# Side-chain replacements in an antibody Fv directed at FixK

The surface that this antibody fragment covers on FixK, a transcriptional regulator from Chryseobacterium, is made of strands bordered by helices and loops. The heavy chain meets a largely charged and polar region, while the light chain lies against a more hydrophobic patch. All structures and binding effects described here are computed, and none has been measured.

Target sequence: MIIEEALVSFGAEIKEYKAGEIIFREGEFSTFYYQIKEGQIKLNNYTEDGKEFIQNIFSNGHSFGESLLFVDRPYPMNATAIKDSYILRLPKSNFFKSDQGKPGSLPECLSVYGRKNVL

Starting design: VH: QVQLVQSGAEVKKPGASVKVSCKASGYTLTDYYINWVRQAPGQGLEWMGNIDAYDAKTNYNEKFKNRVTMTRDTSTSTVYMELSSLRSEDTAVYYCARMEGKYLDYWGQGTLVTVSS VL: DIVMTQSPDSLAVSLGERATINCKSSQSLLFKLLNKLYLTWYQQKPGQPPKLLIYWGSKRASGVPDRFSGSGSGTDFTLTISSLQAEDVAVYYCQNTVQRPYTFGGGTKVEIK

Numbering runs sequentially along each chain. At the start, heavy-chain Asp52, Asp55 and Lys57 pair with a charged group formed by target Lys15, Arg89 and Glu21. Light-chain Phe31, Leu34 and Trp56 together cover target Val8, Ile14 and Leu88. Each mutant is made from, and compared with, the best design so far, called the working design.

## Heavy-chain Y33W/D52G and light-chain Y38P

Against FixK, heavy-chain Y33W/D52G with light-chain Y38P makes for a far worse predicted binder. Heavy-chain Asp52 forms salt bridges with target Lys15 and Arg89, which glycine cannot do. Neither replaced tyrosine makes much contact, although a bulkier ring or a proline could distort its loop. The mutant cannot be placed reliably on the target, so the lost charge is only one plausible cause.

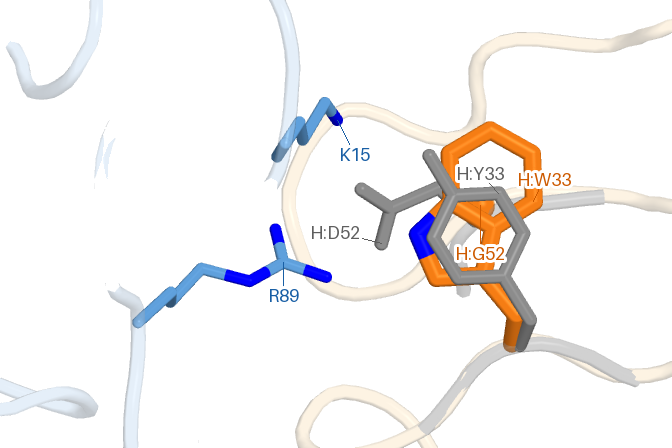
Heavy-chain Y33W/D52G is overlaid on the earlier pose, with old side chains in gray, new ones in orange, and target Lys15 and Arg89 in blue. Throughout, dashed lines are the polar contacts of just the one model drawn; the text counts only contacts that most of the models share.

## Heavy-chain T30V/G101Y

As long as heavy-chain T30V/G101Y is included, the binder is predicted to underperform the working design by a wide margin. Heavy-chain position 30 remains peripheral. Where glycine made little contact, heavy-chain Tyr101 hydrogen-bonds to the backbone of target Ser9 and Gly11 and rests against Phe10 and Gly11. However, hydrogen bonds from heavy-chain Tyr32 to target Asn94 and from the heavy-chain Lys102 backbone to target Glu13 disappear, suggesting that the ring displaces its neighbours.

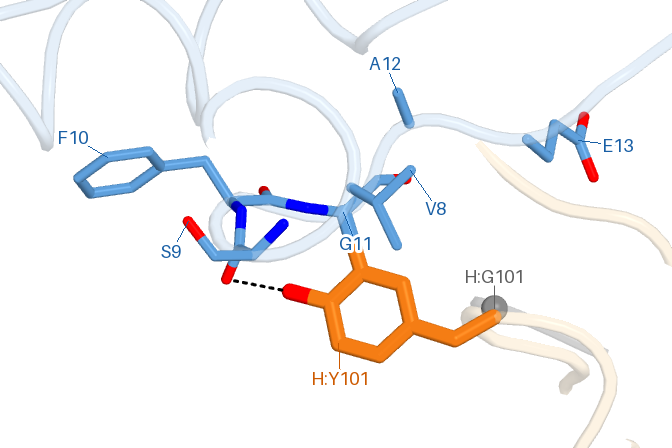
Heavy-chain G101Y is shown beside target residues Val8 to Glu13.

## Heavy-chain Y54H

Following heavy-chain Y54H, predicted affinity holds. The tyrosine hydrogen-bonds to target Glu28 and lies against Thr31 and Phe32, whereas histidine keeps only the Phe32 contact. A ring against that phenylalanine may therefore be sufficient. With no gain, the working design retains tyrosine.

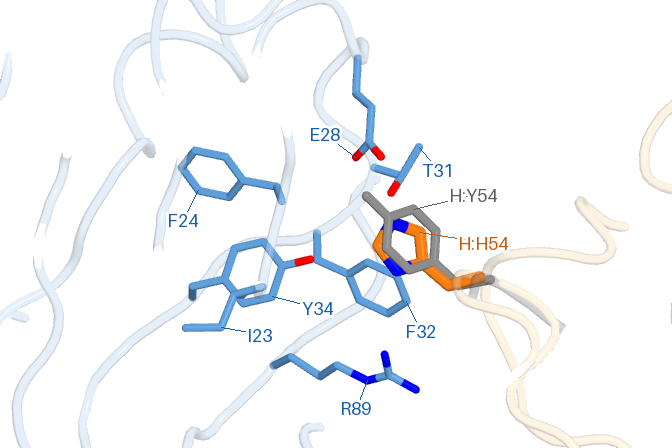
Heavy-chain Y54H is shown with target Glu28, Thr31 and Phe32.

## Heavy-chain Y54T/E100L and light-chain L34Q

For the mutant combining heavy-chain Y54T/E100L with light-chain L34Q, predicted affinity falls sharply. Threonine removes the ring beside target Phe32, and leucine cannot reproduce the hydrogen bond from heavy-chain Glu100 to target Asn94. Glutamine puts a polar amide where light-chain Leu34 meets three hydrophobic target side chains. No dependable pose emerges, and these possible costs cannot be separated.

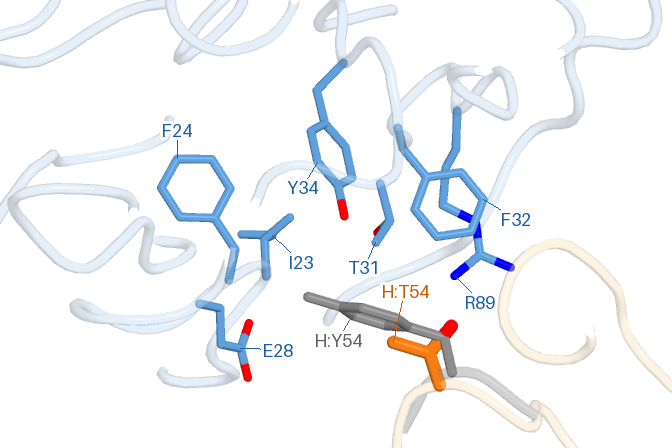
Heavy-chain Y54T is overlaid on the earlier pose near target Glu28, Thr31 and Phe32.

## Light-chain L34I

Light-chain L34I alone makes for a much poorer binder in the model. Leucine reaches target Val8, Ile14 and Leu88, but isoleucine misses Leu88. Contacts also shift elsewhere, and heavy-chain Lys102 loses its backbone hydrogen bond to target Glu13. Because the isomers are similarly hydrophobic, shape is the likely cause: isoleucine branches closer to the backbone and may sit differently in the patch.

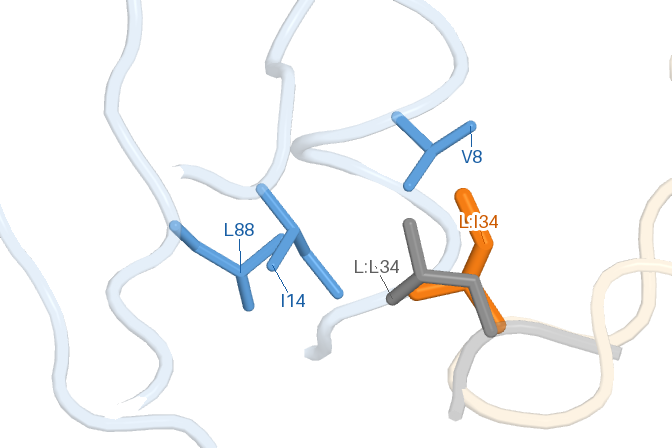
Light-chain L34I is shown against target Val8, Ile14 and Leu88.

## Heavy-chain G101R and light-chain K36L

With heavy-chain G101R and light-chain K36L included, the binder is expected to outbind the working design. Unlike the glycine, heavy-chain Arg101 engages the target closely, hydrogen-bonding to the Val8 backbone, resting on Gly11 and bonding through its own backbone to Glu13. Light-chain Leu36 only grazes target Val8, against which the lysine had packed.

Heavy-chain Tyr32 and Lys102 lose their hydrogen bonds, and light-chain Leu34 leaves target Leu88, so those losses are not invariably decisive. Neither replacement can be credited separately, and both enter the working design.

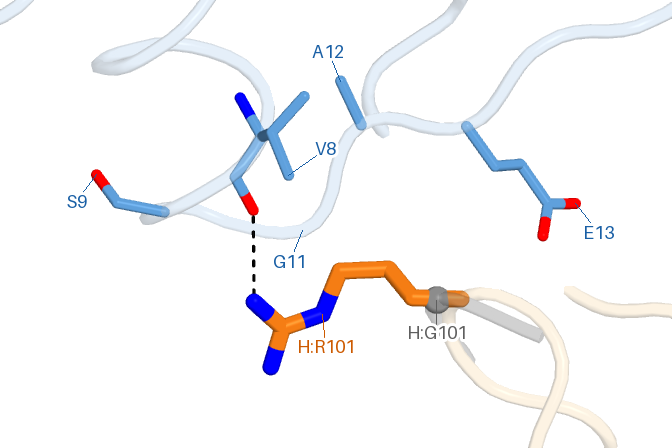
Heavy-chain G101R is shown with target Val8, Gly11 and Glu13.

## Heavy-chain Y32W/D52L

As a result of heavy-chain Y32W/D52L, computed affinity decreases greatly. Heavy-chain Tyr32 has only marginal contact with target Asn94 in the working design, whereas heavy-chain Asp52 bridges target Lys15 and Arg89. The mutant's placement is uncertain, as it was with glycine at position 52. Both results suggest that the basic pair needs its carboxylate partner, although neither isolates that replacement.

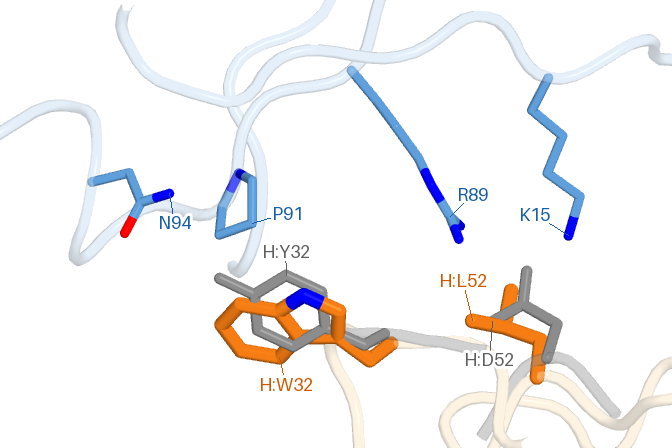
Heavy-chain Y32W/D52L is overlaid on the earlier pose with target Lys15, Arg89, Pro91 and Asn94.

## Heavy-chain M99R

For the heavy-chain M99R mutant, predicted affinity stays level. Methionine has no persistent target contact, while arginine forms a salt bridge with target Glu13. Heavy-chain Tyr32 and Lys102 recover their hydrogen bonds, and heavy-chain Arg101 switches from the backbone of target Val8 to that of Ser9. These added contacts do not explain the unchanged outcome, and the mutant is set aside.

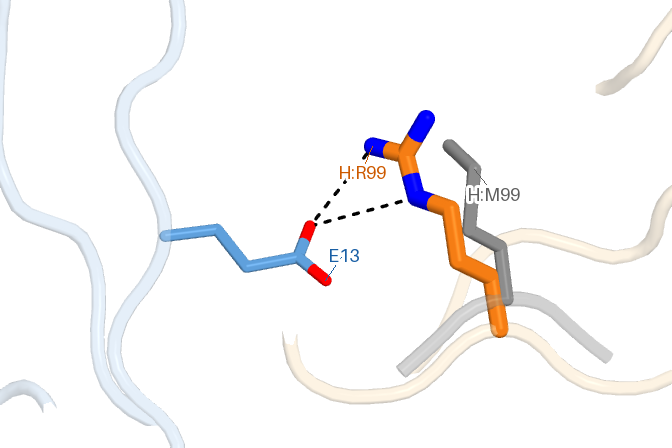
Heavy-chain M99R is shown beside target Glu13.

## Heavy-chain M99R/E100T/R101A

Against the target, heavy-chain M99R/E100T/R101A makes for a better predicted binder. Heavy-chain Arg99 again pairs with target Glu13, and heavy-chain Thr100, like the glutamate it replaces, makes little contact. Heavy-chain Ala101 gives up the bond to target Val8 but keeps the Gly11 packing and the backbone bond to Glu13.

Around them, heavy-chain Tyr32 packs against target Pro91, heavy-chain Lys102 regains its backbone bond, and light-chain Leu34 returns to target Leu88. Since M99R alone was neutral, the smaller side chains may help the loop settle, perhaps in concert with the new arginine. All three replacements are carried forward.

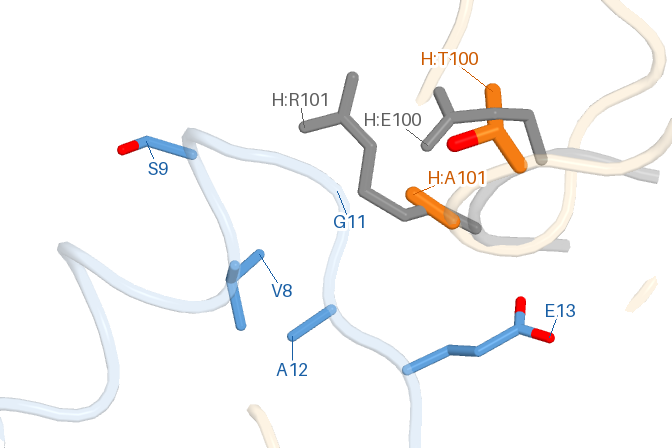
Heavy-chain E100T/R101A is shown with target Val8, Gly11 and Glu13.

## Heavy-chain D31E

As long as it carries heavy-chain D31E, the binder is predicted to outbind the working design. Aspartate touches target Pro91 and hydrogen-bonds to Ser93. Glutamate preserves both contacts, packs against Ser93 and adds hydrogen bonds to the backbone of target Lys92 and Ser93. Its extra methylene probably brings the carboxylate within reach of the backbone amides of these helical residues. The replacement is kept.

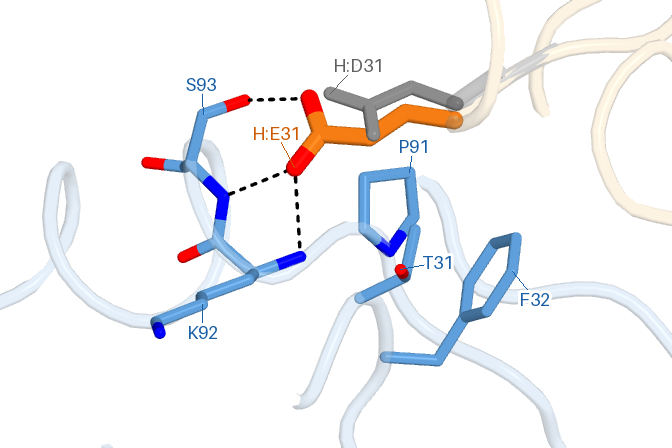
Heavy-chain D31E is shown with target Pro91, Lys92 and Ser93.

## Heavy-chain R99Q

After heavy-chain R99Q, modelled affinity holds. The salt bridge to target Glu13 becomes a hydrogen bond from a neutral amide, which suggests that a positive charge is dispensable here. Arginine stays in the working design.

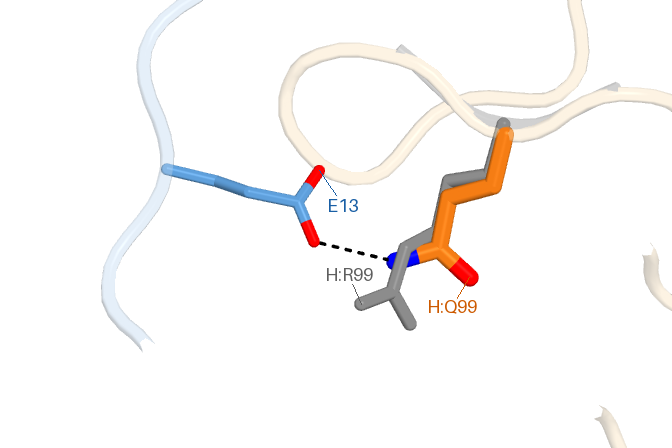
Heavy-chain R99Q is shown beside target Glu13.

## Heavy-chain T30I/Y33N

For the heavy-chain T30I/Y33N mutant, computed affinity stays level with the working design. Isoleucine turns a glancing contact with target Thr31 into packing, while asparagine, like the tyrosine before it, only brushes target Glu13 and Arg89. Light-chain Leu36 also closes on target Val8. Both replaced positions appear tolerant, unless their effects cancel, and neither replacement is adopted.

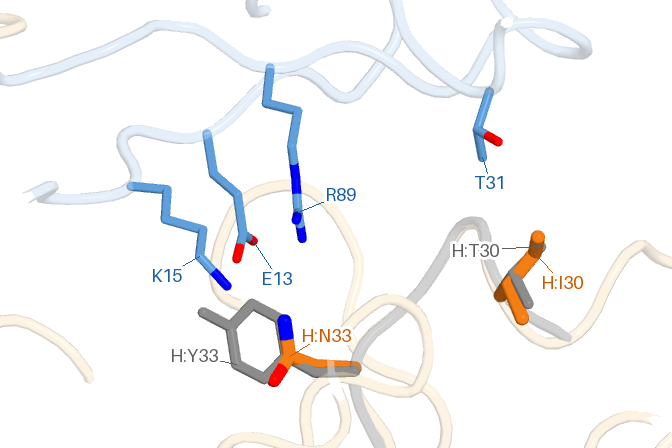
Heavy-chain T30I/Y33N is shown with target Glu13, Lys15, Thr31 and Arg89.

## Heavy-chain R99N

Heavy-chain R99N makes for an essentially unchanged binder in the prediction. Although much shorter than arginine, asparagine still reaches target Glu13, exchanging the salt bridge for a hydrogen bond. The position seems to accept polar side chains of several lengths, and the working design remains as it is.

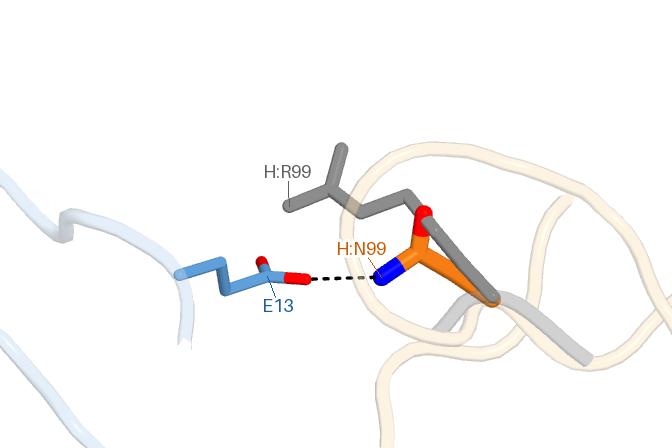
Heavy-chain R99N is shown beside target Glu13.

## Heavy-chain T30S

With heavy-chain T30S included, the binder is expected to track the working design closely. Both side chains merely skim target Thr31 and Phe32, so the missing methyl group probably contributes little. Heavy-chain Glu31 loses its packing against target Ser93 without evident cost. Threonine is retained.

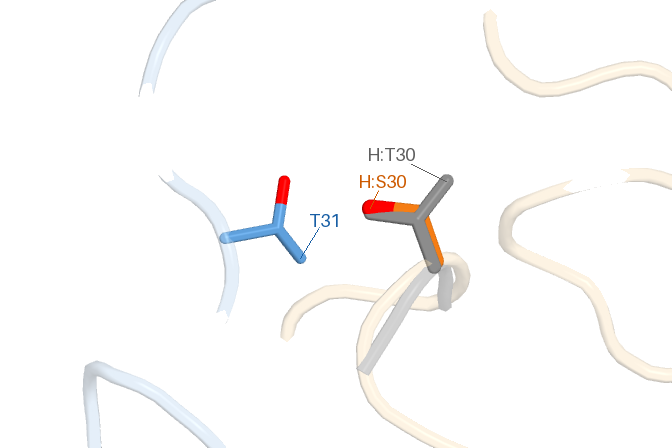
Heavy-chain T30S is shown beside target Thr31.

## Light-chain L34A

As a result of light-chain L34A, predicted affinity decreases. Alanine still touches target Val8 but no longer reaches Ile14 or Leu88. Its neighbours rearrange: light-chain Leu33 trades its backbone bond to target Lys37 and its contact with Tyr86 for packing against Glu4, and light-chain Phe31 replaces light-chain Trp56 against target Val8. The leucine, which is kept, thus appears to position the surrounding loops as well as fill the patch.

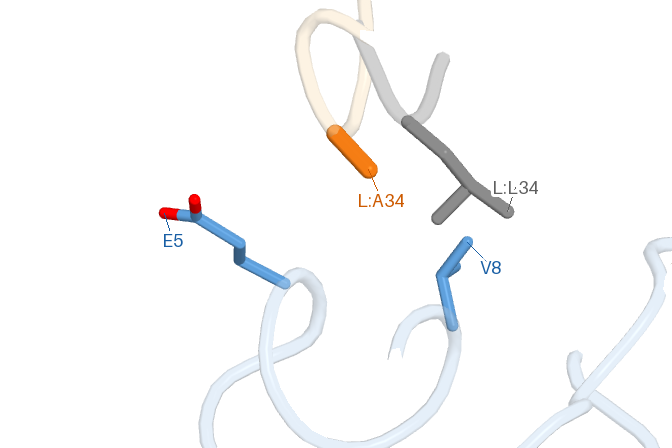
Light-chain L34A is shown near target Glu5 and Val8, with the earlier binder overlaid on the new pose.

## Heavy-chain E31M/D55G

For the heavy-chain E31M/D55G mutant, modelled affinity falls relative to the working design. Methionine lies against target Thr31, Pro91, Lys92 and Ser93 but makes none of glutamate's hydrogen bonds. Glycine removes a salt bridge to target Lys15, which gains a hydrogen bond from heavy-chain Tyr33. The new contacts apparently fail to compensate for the lost carboxylates, though either replacement could be responsible. Neither is kept.

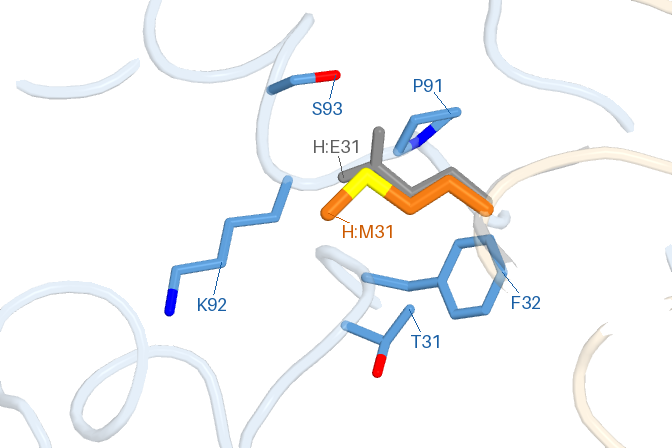
Heavy-chain E31M is shown with target Thr31, Pro91, Lys92 and Ser93.

## The resulting design and the preferences of FixK

The best design overall carries heavy-chain D31E/M99R/E100T/G101A and light-chain K36L. It is predicted to bind far better than the starting design, and its interface is modelled with confidence.

Final sequence: VH: QVQLVQSGAEVKKPGASVKVSCKASGYTLTEYYINWVRQAPGQGLEWMGNIDAYDAKTNYNEKFKNRVTMTRDTSTSTVYMELSSLRSEDTAVYYCARRTAKYLDYWGQGTLVTVSS VL: DIVMTQSPDSLAVSLGERATINCKSSQSLLFKLLNLLYLTWYQQKPGQPPKLLIYWGSKRASGVPDRFSGSGSGTDFTLTISSLQAEDVAVYYCQNTVQRPYTFGGGTKVEIK

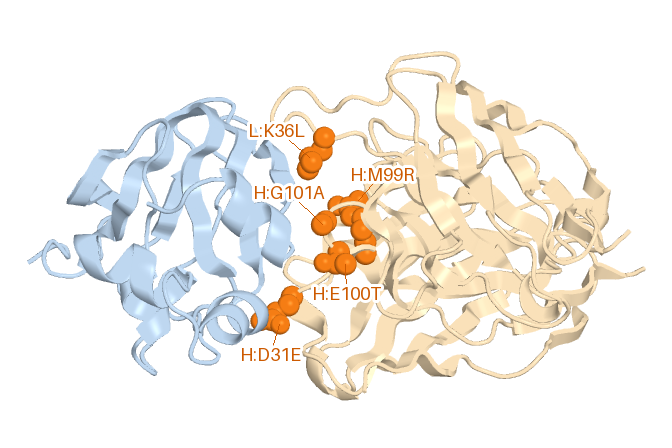
The final complex is shown with FixK in pale blue, the binder in pale orange and side chains that differ from the start as orange spheres.

On the polar side of the site, the predictions favor carboxylates. The clearest case is heavy-chain Glu31, long enough to reach the backbone of target Lys92 and Ser93. Combined mutants also support keeping heavy-chain Asp52 opposite target Lys15 and Arg89, and heavy-chain Asp55 opposite Lys15.

Near target Gly11 and Glu13, they favor compact heavy-chain Thr100 and Ala101 alongside a polar residue at heavy-chain position 99, where arginine, glutamine and asparagine serve about equally. This combination lets the loop backbone hydrogen-bond to Glu13. Heavy-chain position 54 accepts tyrosine or histidine against target Phe32, while the hydrophobic patch of target Val8, Ile14 and Leu88 prefers leucine at light-chain position 34.

The predictions argue against shortening that leucine or moving its branch point. Less directly, they also discourage tyrosine at heavy-chain position 101 and removal of the carboxylates at heavy-chain positions 31, 52 and 55.